The target was a thioredoxin family protein from Alphaproteobacteria. Its site combined an exposed stretch of strand near the C-terminus, a neighbouring hydrophobic patch and loops bearing charged residues. Structures and binding outcomes here were all computed, and none was measured experimentally.

Target sequence: MKKFLTLTTAIFVLFSSTANAEGIKTDAAAKPKFPVVGESAPEITAKDIKGNDFSLAAQKGKLVVLEWTNPECPFVKKHYESNNMQTIQKKYTEAVNDKNEKQIVWVSILSSARGKQGYQSSDKEAQKTFEEQKSKADHIILDAEGIIGKTYGAKTTPHMFVVDKEGKLAYAGAIDSIASADSMDVEKAENYVAKALDELIAGKKITTPVTDPYGCSVKY

Starting design, a 65-residue minibinder: DDDRRLILYDIILLLLNYRRRRRYDDDDDDDEFIIPLGDLGFELIIRLSFDNGSVRLSVEIRLFR

Backbone model:
Amino acid sequence: MKKFLTLTTAIFVLFSSTANAEGIKTDAAAKPKFPVVGESAPEITAKDIKGNDFSLAAQKGKLVVLEWTNPECPFVKKHYESNNMQTIQKKYTEAVNDKNEKQIVWVSILSSARGKQGYQSSDKEAQKTFEEQKSKADHIILDAEGIIGKTYGAKTTPHMFVVDKEGKLAYAGAIDSIASADSMDVEKAENYVAKALDELIAGKKITTPVTDPYGCSVKY
Amino acid sequence: DDDRRLILYDIILLLLNYRRRRRYDDDDDDDEFIIPLGDLGFELIIRLSFDNGSVRLSVEIRLFR
């Protein structure tokens, strides 16, 4: 059947003139600060949807996962409807060291602006949304103004960051190795976040510190 | 060839998921998805918009190396 190939062949190549903008920010008396793996992660100070204070600096001594999310995004739904995201959230947020101390904090961040896909108009609405999703995150933060998201350069949902025990960015990128919306691909993929967390827990060097994220664009 | 199958299948899934889960009375309802094809050195930017019961699809290819 030639119809499958015809659709693919009809896609025009569009050259983006913005390819140069992401790679070179060296003229910067006032350059924007973007997070770089190996450097200090930008601070986050916010209230979560339950009214608890969160500070990234206060998490030193623990690993922190930052998950950019959007509950209406099909690429996020891929991981929550398959229970993949909840499984890794539970596994790592319940992990303890030899002293029975929590090792990992999971923070989900929703940067959808008012009127955009995934926007939550209140903490109460967000609590219901994430309870229905069965999220196991320790903190859920609404960032409707996009300040946290833009500071981190969050590009997609999901977009994943891991912060080490010293507050340095250790991983930035995709949740896993298969950039699709198909939940059947979850079990075939290598989970980059789980791999990074296991390596950090073992005191090892992260072997894959940067990957390209996939998903919906963040709805700033 | 595997990349072509995944691209088409993802577009179909995104179209089906969008129509099931979105209201059709919002004329400004554009969305953007980013699919890296790192082995090929580029990413696809897929945009869907819903306008008066019509769906418009565009695909942009952006080189990143």

In the starting model, the binder's first strand paired with target Gly215 and Ser217 through the backbones of Ile34 and Glu32. Binder Leu14 and Phe33 covered target Phe75, while the binder's helix ran past target Ser180 to Asp182. This design was the first incumbent, the running best from which each variant was made and against which it was judged.

L6E, in the helix, was predicted to impair binding. Binder Leu6 had only grazed target Asp185, and the variant could not be placed reliably. A carboxylate near that aspartate may have been repelled.

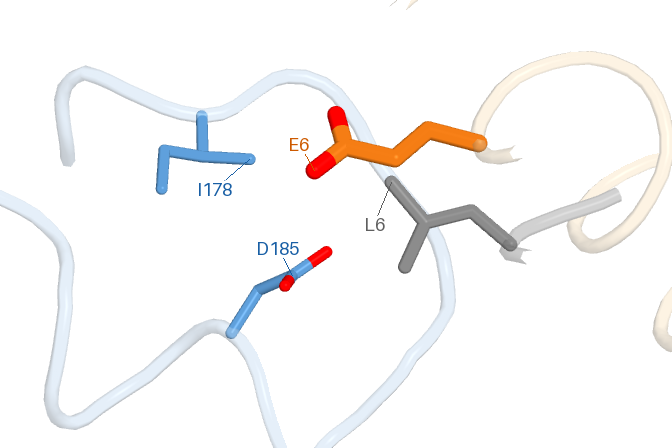
L6E near target Ile178 and Asp185, with the old side chain gray, the new one orange and target residues blue. Each close-up shows one of several predicted models, with close polar atoms joined by dashes; only those that persist from model to model count as bonds in the text.

Y9K with D31E left predicted binding about the same. In the helix, Lys9 kept the tyrosine's contact with target Asp182 and added a salt bridge. On the first strand, Asp31 had just reached target Gln117, whereas the longer Glu31 hydrogen-bonded to it and paired with target Lys219. The binder shifted, and the complementary charges brought no net benefit.

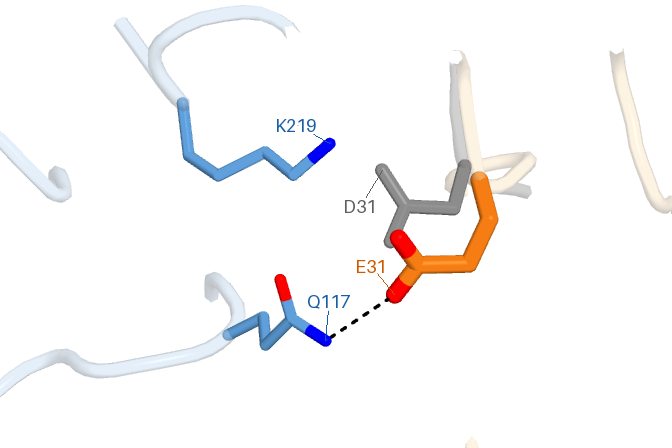
D31E with target Gln117 and Lys219.

D10M with V59W had a neutral predicted effect. Helix residue Asp10 had touched target Ser180 and hydrogen-bonded to the backbone of Ala181, while Met10 merely brushed Ala179. Position 59, on the third strand, had no steady contact either way. The repositioned binder lost helix contacts with target Asp182 and Pro74, perhaps offset by a new salt bridge from its Arg65 to target Asp212.

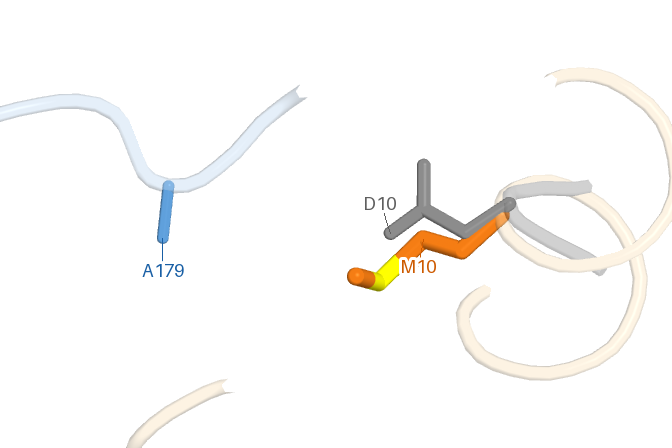
D10M near target Ala179, with the old binder laid onto the new pose.

I61V made little predicted difference. This third-strand isoleucine had skimmed the target's N-terminal segment, and the smaller valine had no persistent contact, suggesting that the touch mattered little.

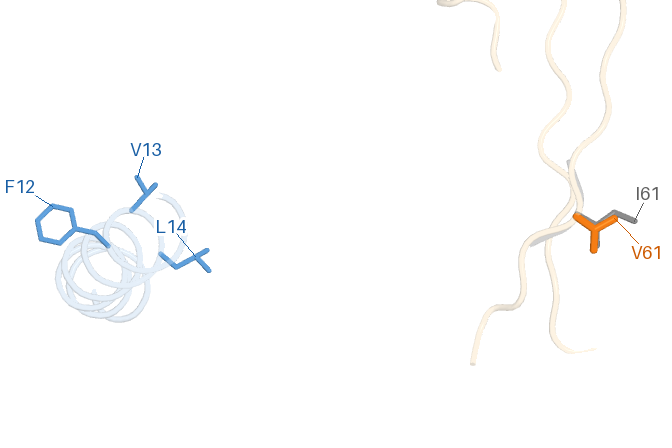
I61V near target Phe12, Val13 and Leu14.

L8F, R22N, F33T and L63I together gave a large predicted loss, with no dependable placement. Binder Leu8 had rested against target Phe4 and Leu7, and Phe33 against Phe75 and Cys216, while Arg22 and Leu63 had no steady partners. Removing the ring at 33 plausibly uncovered the hydrophobic patch, but the four substitutions could not be separated.

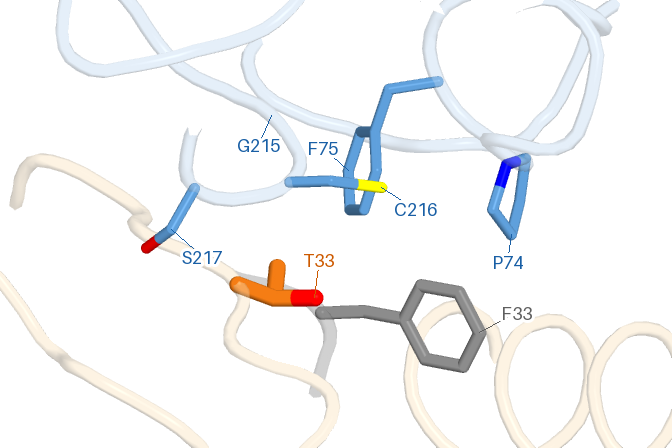
F33T with target Pro74, Phe75, Gly215, Cys216 and Ser217.

L14F was neither a better nor a poorer predicted binder. The larger helix side chain retained target Pro74 and Phe75 and reached Ala181. As the binder moved, however, its Asp10 lost the backbone hydrogen bond and approached target Asp182 and Asp185, which may have cancelled the extra packing.

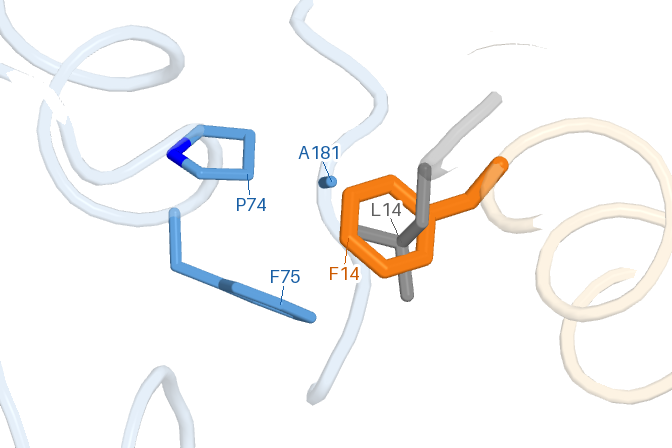
L14F with target Pro74, Phe75 and Ala181.

R62Q did not appreciably change predicted binding. On the third strand, Arg62 had been near the like charge of target Lys155, and Gln62 had no regular partner. That repulsion was apparently minor.

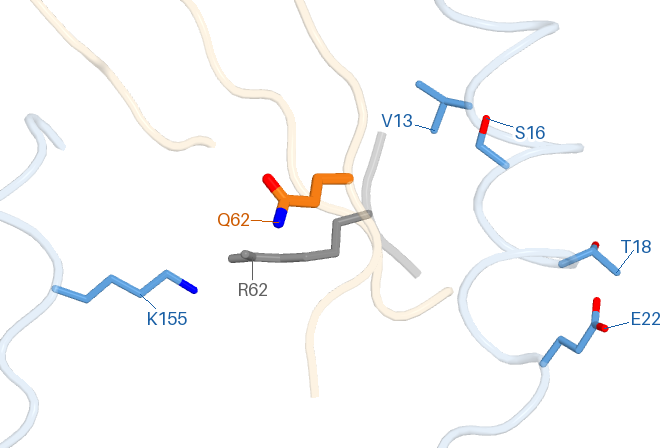
R62Q with target Val13, Ser16, Thr18, Glu22 and Lys155.

F33Y produced a predicted gain and became the incumbent. The first-strand tyrosine preserved the contacts with target Phe75 and Cys216 and extended to Pro74. In the adjusted complex, binder Ile35 left Phe75 and binder Arg65 formed a salt bridge with target Asp212. Aromatic rings stack well against proline, so broader coverage of the patch was a likely contributor.

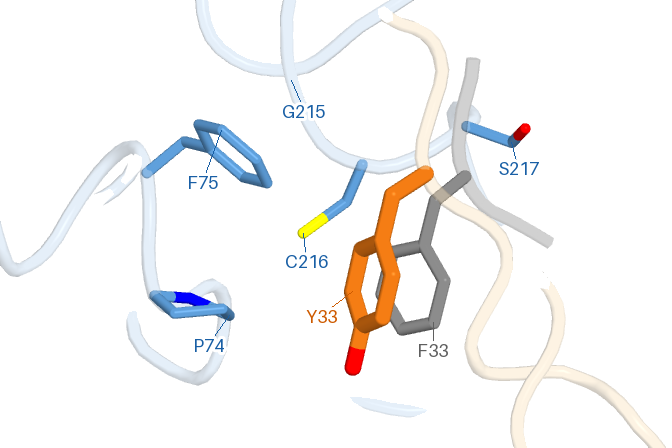
F33Y with target Pro74, Phe75, Gly215, Cys216 and Ser217.

For E43F, on the second strand, the predicted effect was negative. Glu43 had formed a salt bridge with target Lys155, whereas Phe43 lay against Asp212. Binder Ile35 regained Phe75, but Ile34 lost Lys155 and Arg65 lost its bridge to Asp212. A ring seemed a poor replacement for an acid among these charges.

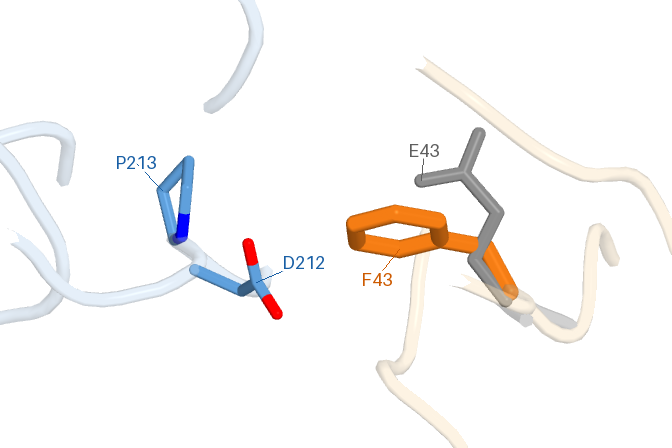
E43F near target Asp212 and Pro213, with the old binder laid onto the new pose.

R21Q, D30G, Y33H and I34Y made a much poorer predicted binder, whose position was uncertain. Helix residue Arg21 had been near target Lys77, and the backbone of loop residue Asp30 had hydrogen-bonded to Lys219. Tyr33 had covered the hydrophobic patch, and Ile34 had touched target Lys155 and Thr156 while pairing with Gly215. A more polar ring at 33 or extra bulk at 34 could have unsettled the strand, though neither was tested alone.

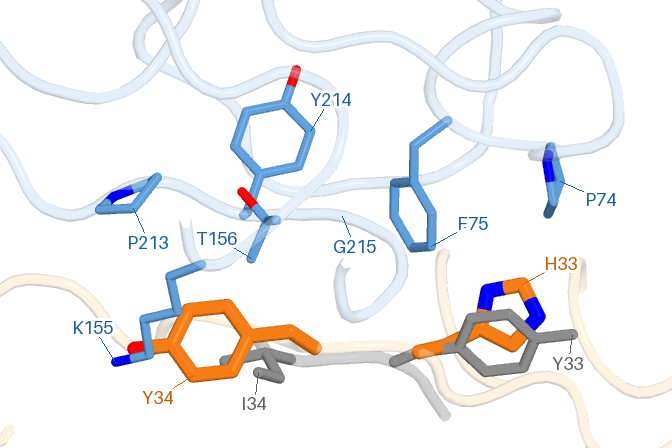
I34Y and Y33H with target Pro74, Phe75, Lys155, Thr156 and Pro213 to Gly215, the variant laid onto the earlier design's pose.

D10L was predicted to impair binding severely. Asp10 had lain against target Ser180, and with leucine no trustworthy complex emerged. Since methionine had been tolerated alongside V59W, losing the charge was an incomplete explanation. Branched leucine may have fitted this loop less readily than flexible methionine.

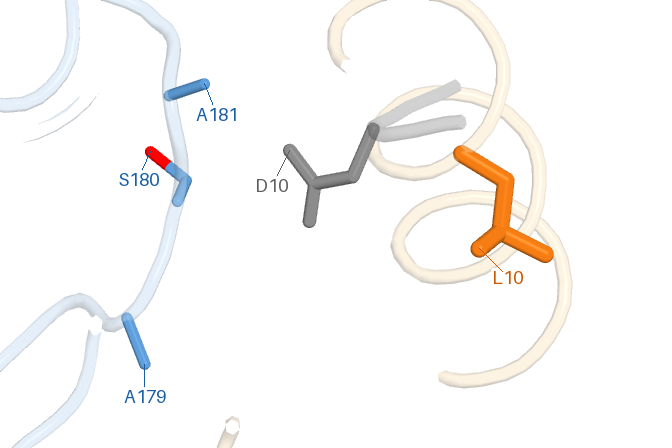
D10L near target Ala179, Ser180 and Ala181, with the variant laid onto the earlier design's pose.

L15I with N17D, both in the helix, was predicted to improve binding, and both were carried forward. Position 15 had no steady target contact before or after. Asp17 kept the asparagine's contact with target Pro74 and added a salt bridge to Lys77. That pairing offered the visible explanation, although an indirect effect of Ile15 remained possible.

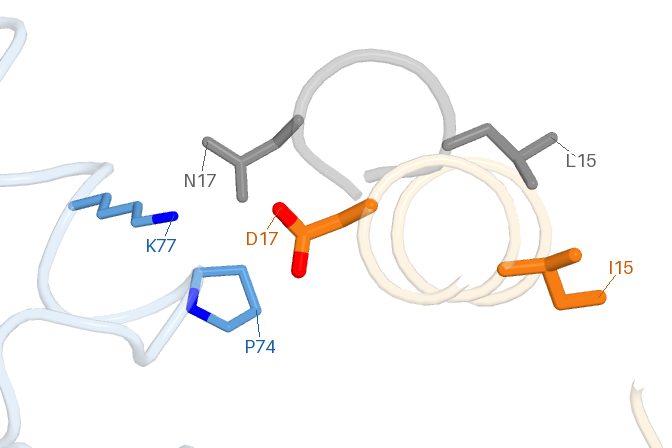
N17D and L15I with target Pro74 and Lys77.

D17L, E32T, E60L and I61Q brought a large predicted loss and no reliable binding arrangement. They removed Asp17's charge beside target Lys77 and replaced Glu32, which had hydrogen-bonded to Ser217 in addition to pairing with its backbone. On the third strand, Glu60 had touched target Lys25 and Ile61 had grazed Ile24. No single cause could be assigned.

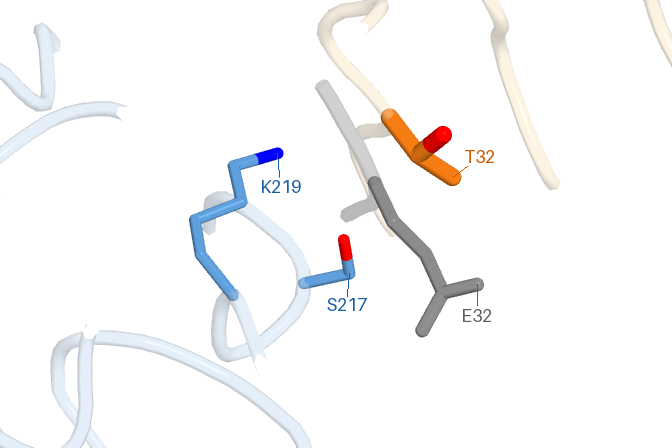
E32T with target Ser217 and Lys219.

L6R left predicted binding essentially unchanged. The binder moved, and Arg6 found no lasting partner in place of leucine's faint contact with target Asp185. Its tolerance, unlike glutamate's, was consistent with this helix position lying near an acidic surface.

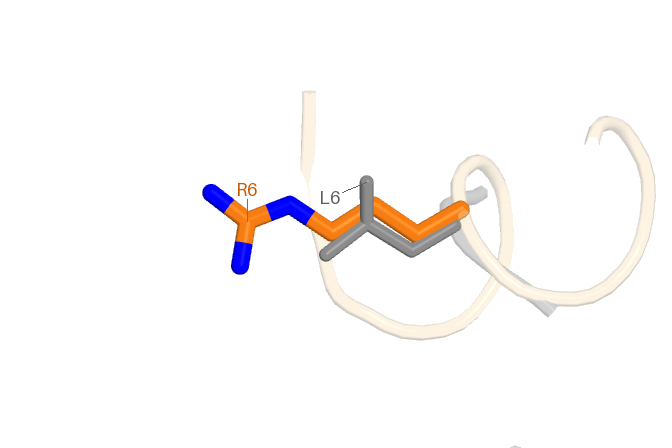
L6R, with the old binder laid onto the new pose and no target residue close enough to be drawn.

L6R, Y9K, D31E and V59I together yielded a predicted gain, and all entered the incumbent. Arg6 now met target Ser180, and Lys9 replaced tyrosine's packing against Asp182 with a salt bridge. Glu31 kept the hydrogen bond that Asp31 had by then made to target Gln117 and added a bridge to Lys219. Position 59 still had no steady contact, and binder Asp17 lost its bridge to Lys77 as the complex rearranged. The first three substitutions had been neutral earlier, so the gain may have depended on their combination, the changed background or Ile59.

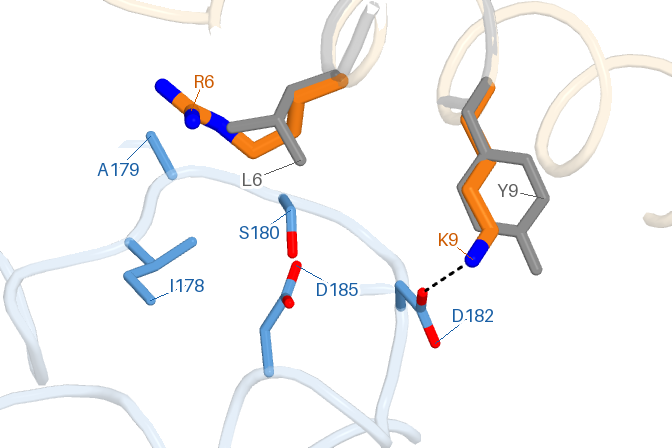
L6R and Y9K with target Ile178, Ala179, Ser180, Asp182 and Asp185, the old binder laid onto the new pose.

The predicted effect of E32V with V55I was strongly negative. Val32 preserved the backbone pairing and packing with target Ser217 but lost glutamate's additional hydrogen bond. On the third strand, Val55 had rested on target Leu5, whereas Ile55 only brushed Lys3. Contacts with target Ala181, Lys155 and Asp212 also lapsed as the binder shifted. Either substitution could have been responsible.

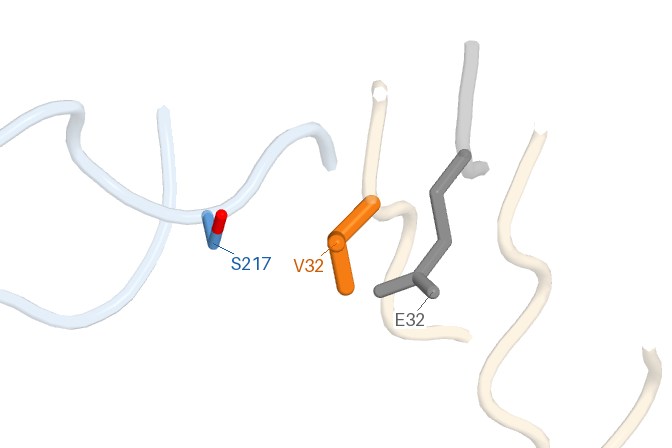
E32V with target Ser217.

D10M, R19F, P36N and S54T were predicted to impair binding greatly. First-strand Pro36 had nestled among target Ala179, Asp212, Pro213 and Tyr214, of which Asn36 retained only Asp212. Met10 kept target Ser180 but lost Ala181 and its hydrogen bond. Phe19 gave up arginine's slight touch on target Lys3, and position 54 remained without a steady partner. Other helix contacts with the Ser180 to Asp182 loop also disappeared. Losing proline's compact nonpolar fit was a plausible but unisolated cause.

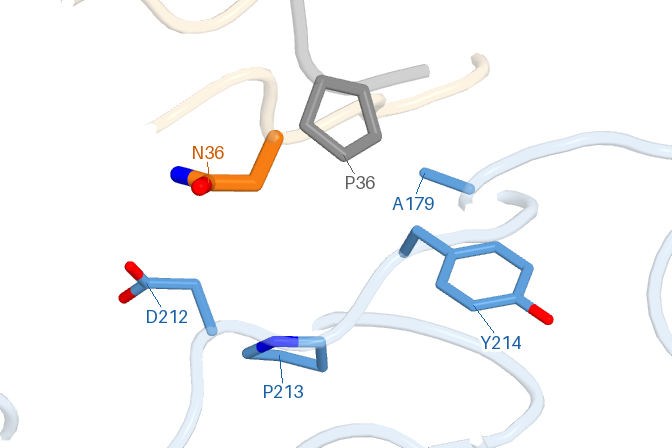
P36N with target Ala179, Asp212, Pro213 and Tyr214.

E32R with R56H was a far poorer predicted binder and could not be positioned with confidence. Third-strand Arg56 had made no steady contact, so suspicion fell on replacing Glu32, the partner of target Ser217, with a positive residue near target Lys219. Every variant that replaced Glu32 had suffered a large predicted loss, though always with other substitutions present.

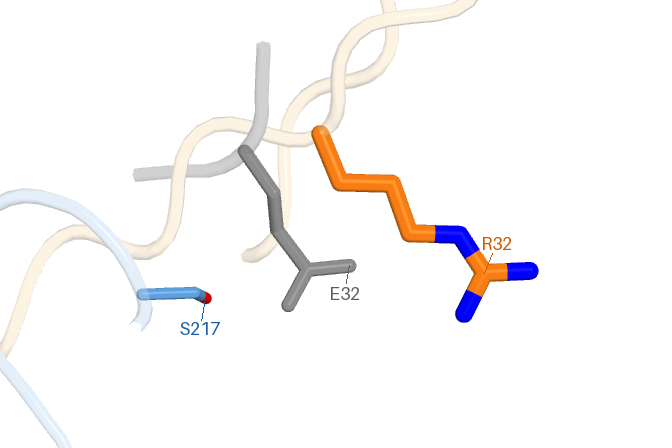
E32R near target Ser217, with the variant laid onto the earlier design's pose.

The best design overall carried L6R, Y9K, L15I, N17D, D31E, F33Y and V59I. It was a much better predicted binder than the start, with a confidently modelled interface.

Final design: DDDRRRILKDIILLILDYRRRRRYDDDDDDEEYIIPLGDLGFELIIRLSFDNGSVRLSIEIRLFR

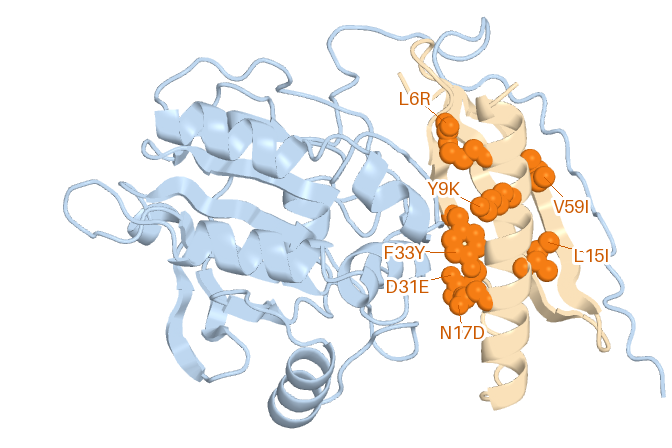
The whole final complex, with the target pale blue, the binder pale orange and side chains that differ from the start as orange spheres.

The predictions favored a binder strand paired with target Gly215 and Ser217, carrying hydrogen-bonding Glu32, aromatic Tyr33 over target Pro74, Phe75 and Cys216, aliphatic Ile34, and compact Pro36 against target Pro213 and Tyr214. Of these, only tyrosine's advantage was isolated. In the helix, they favored a hydrophobic residue at 14 and aspartate at 10 beside target Ser180 and Ala181. Complementary charges surrounded this core, with binder Lys9 facing target Asp182, Glu31 facing Lys219, Glu43 facing Lys155 and Arg65 facing Asp212, although adding salt bridges did not always help. The clearest things to avoid were glutamate at 6, leucine at 10 and phenylalanine in place of the acid at 43. Variants with several substitutions also argued, less directly, against replacing Glu32 or Pro36, or putting a smaller, polar side chain at 33.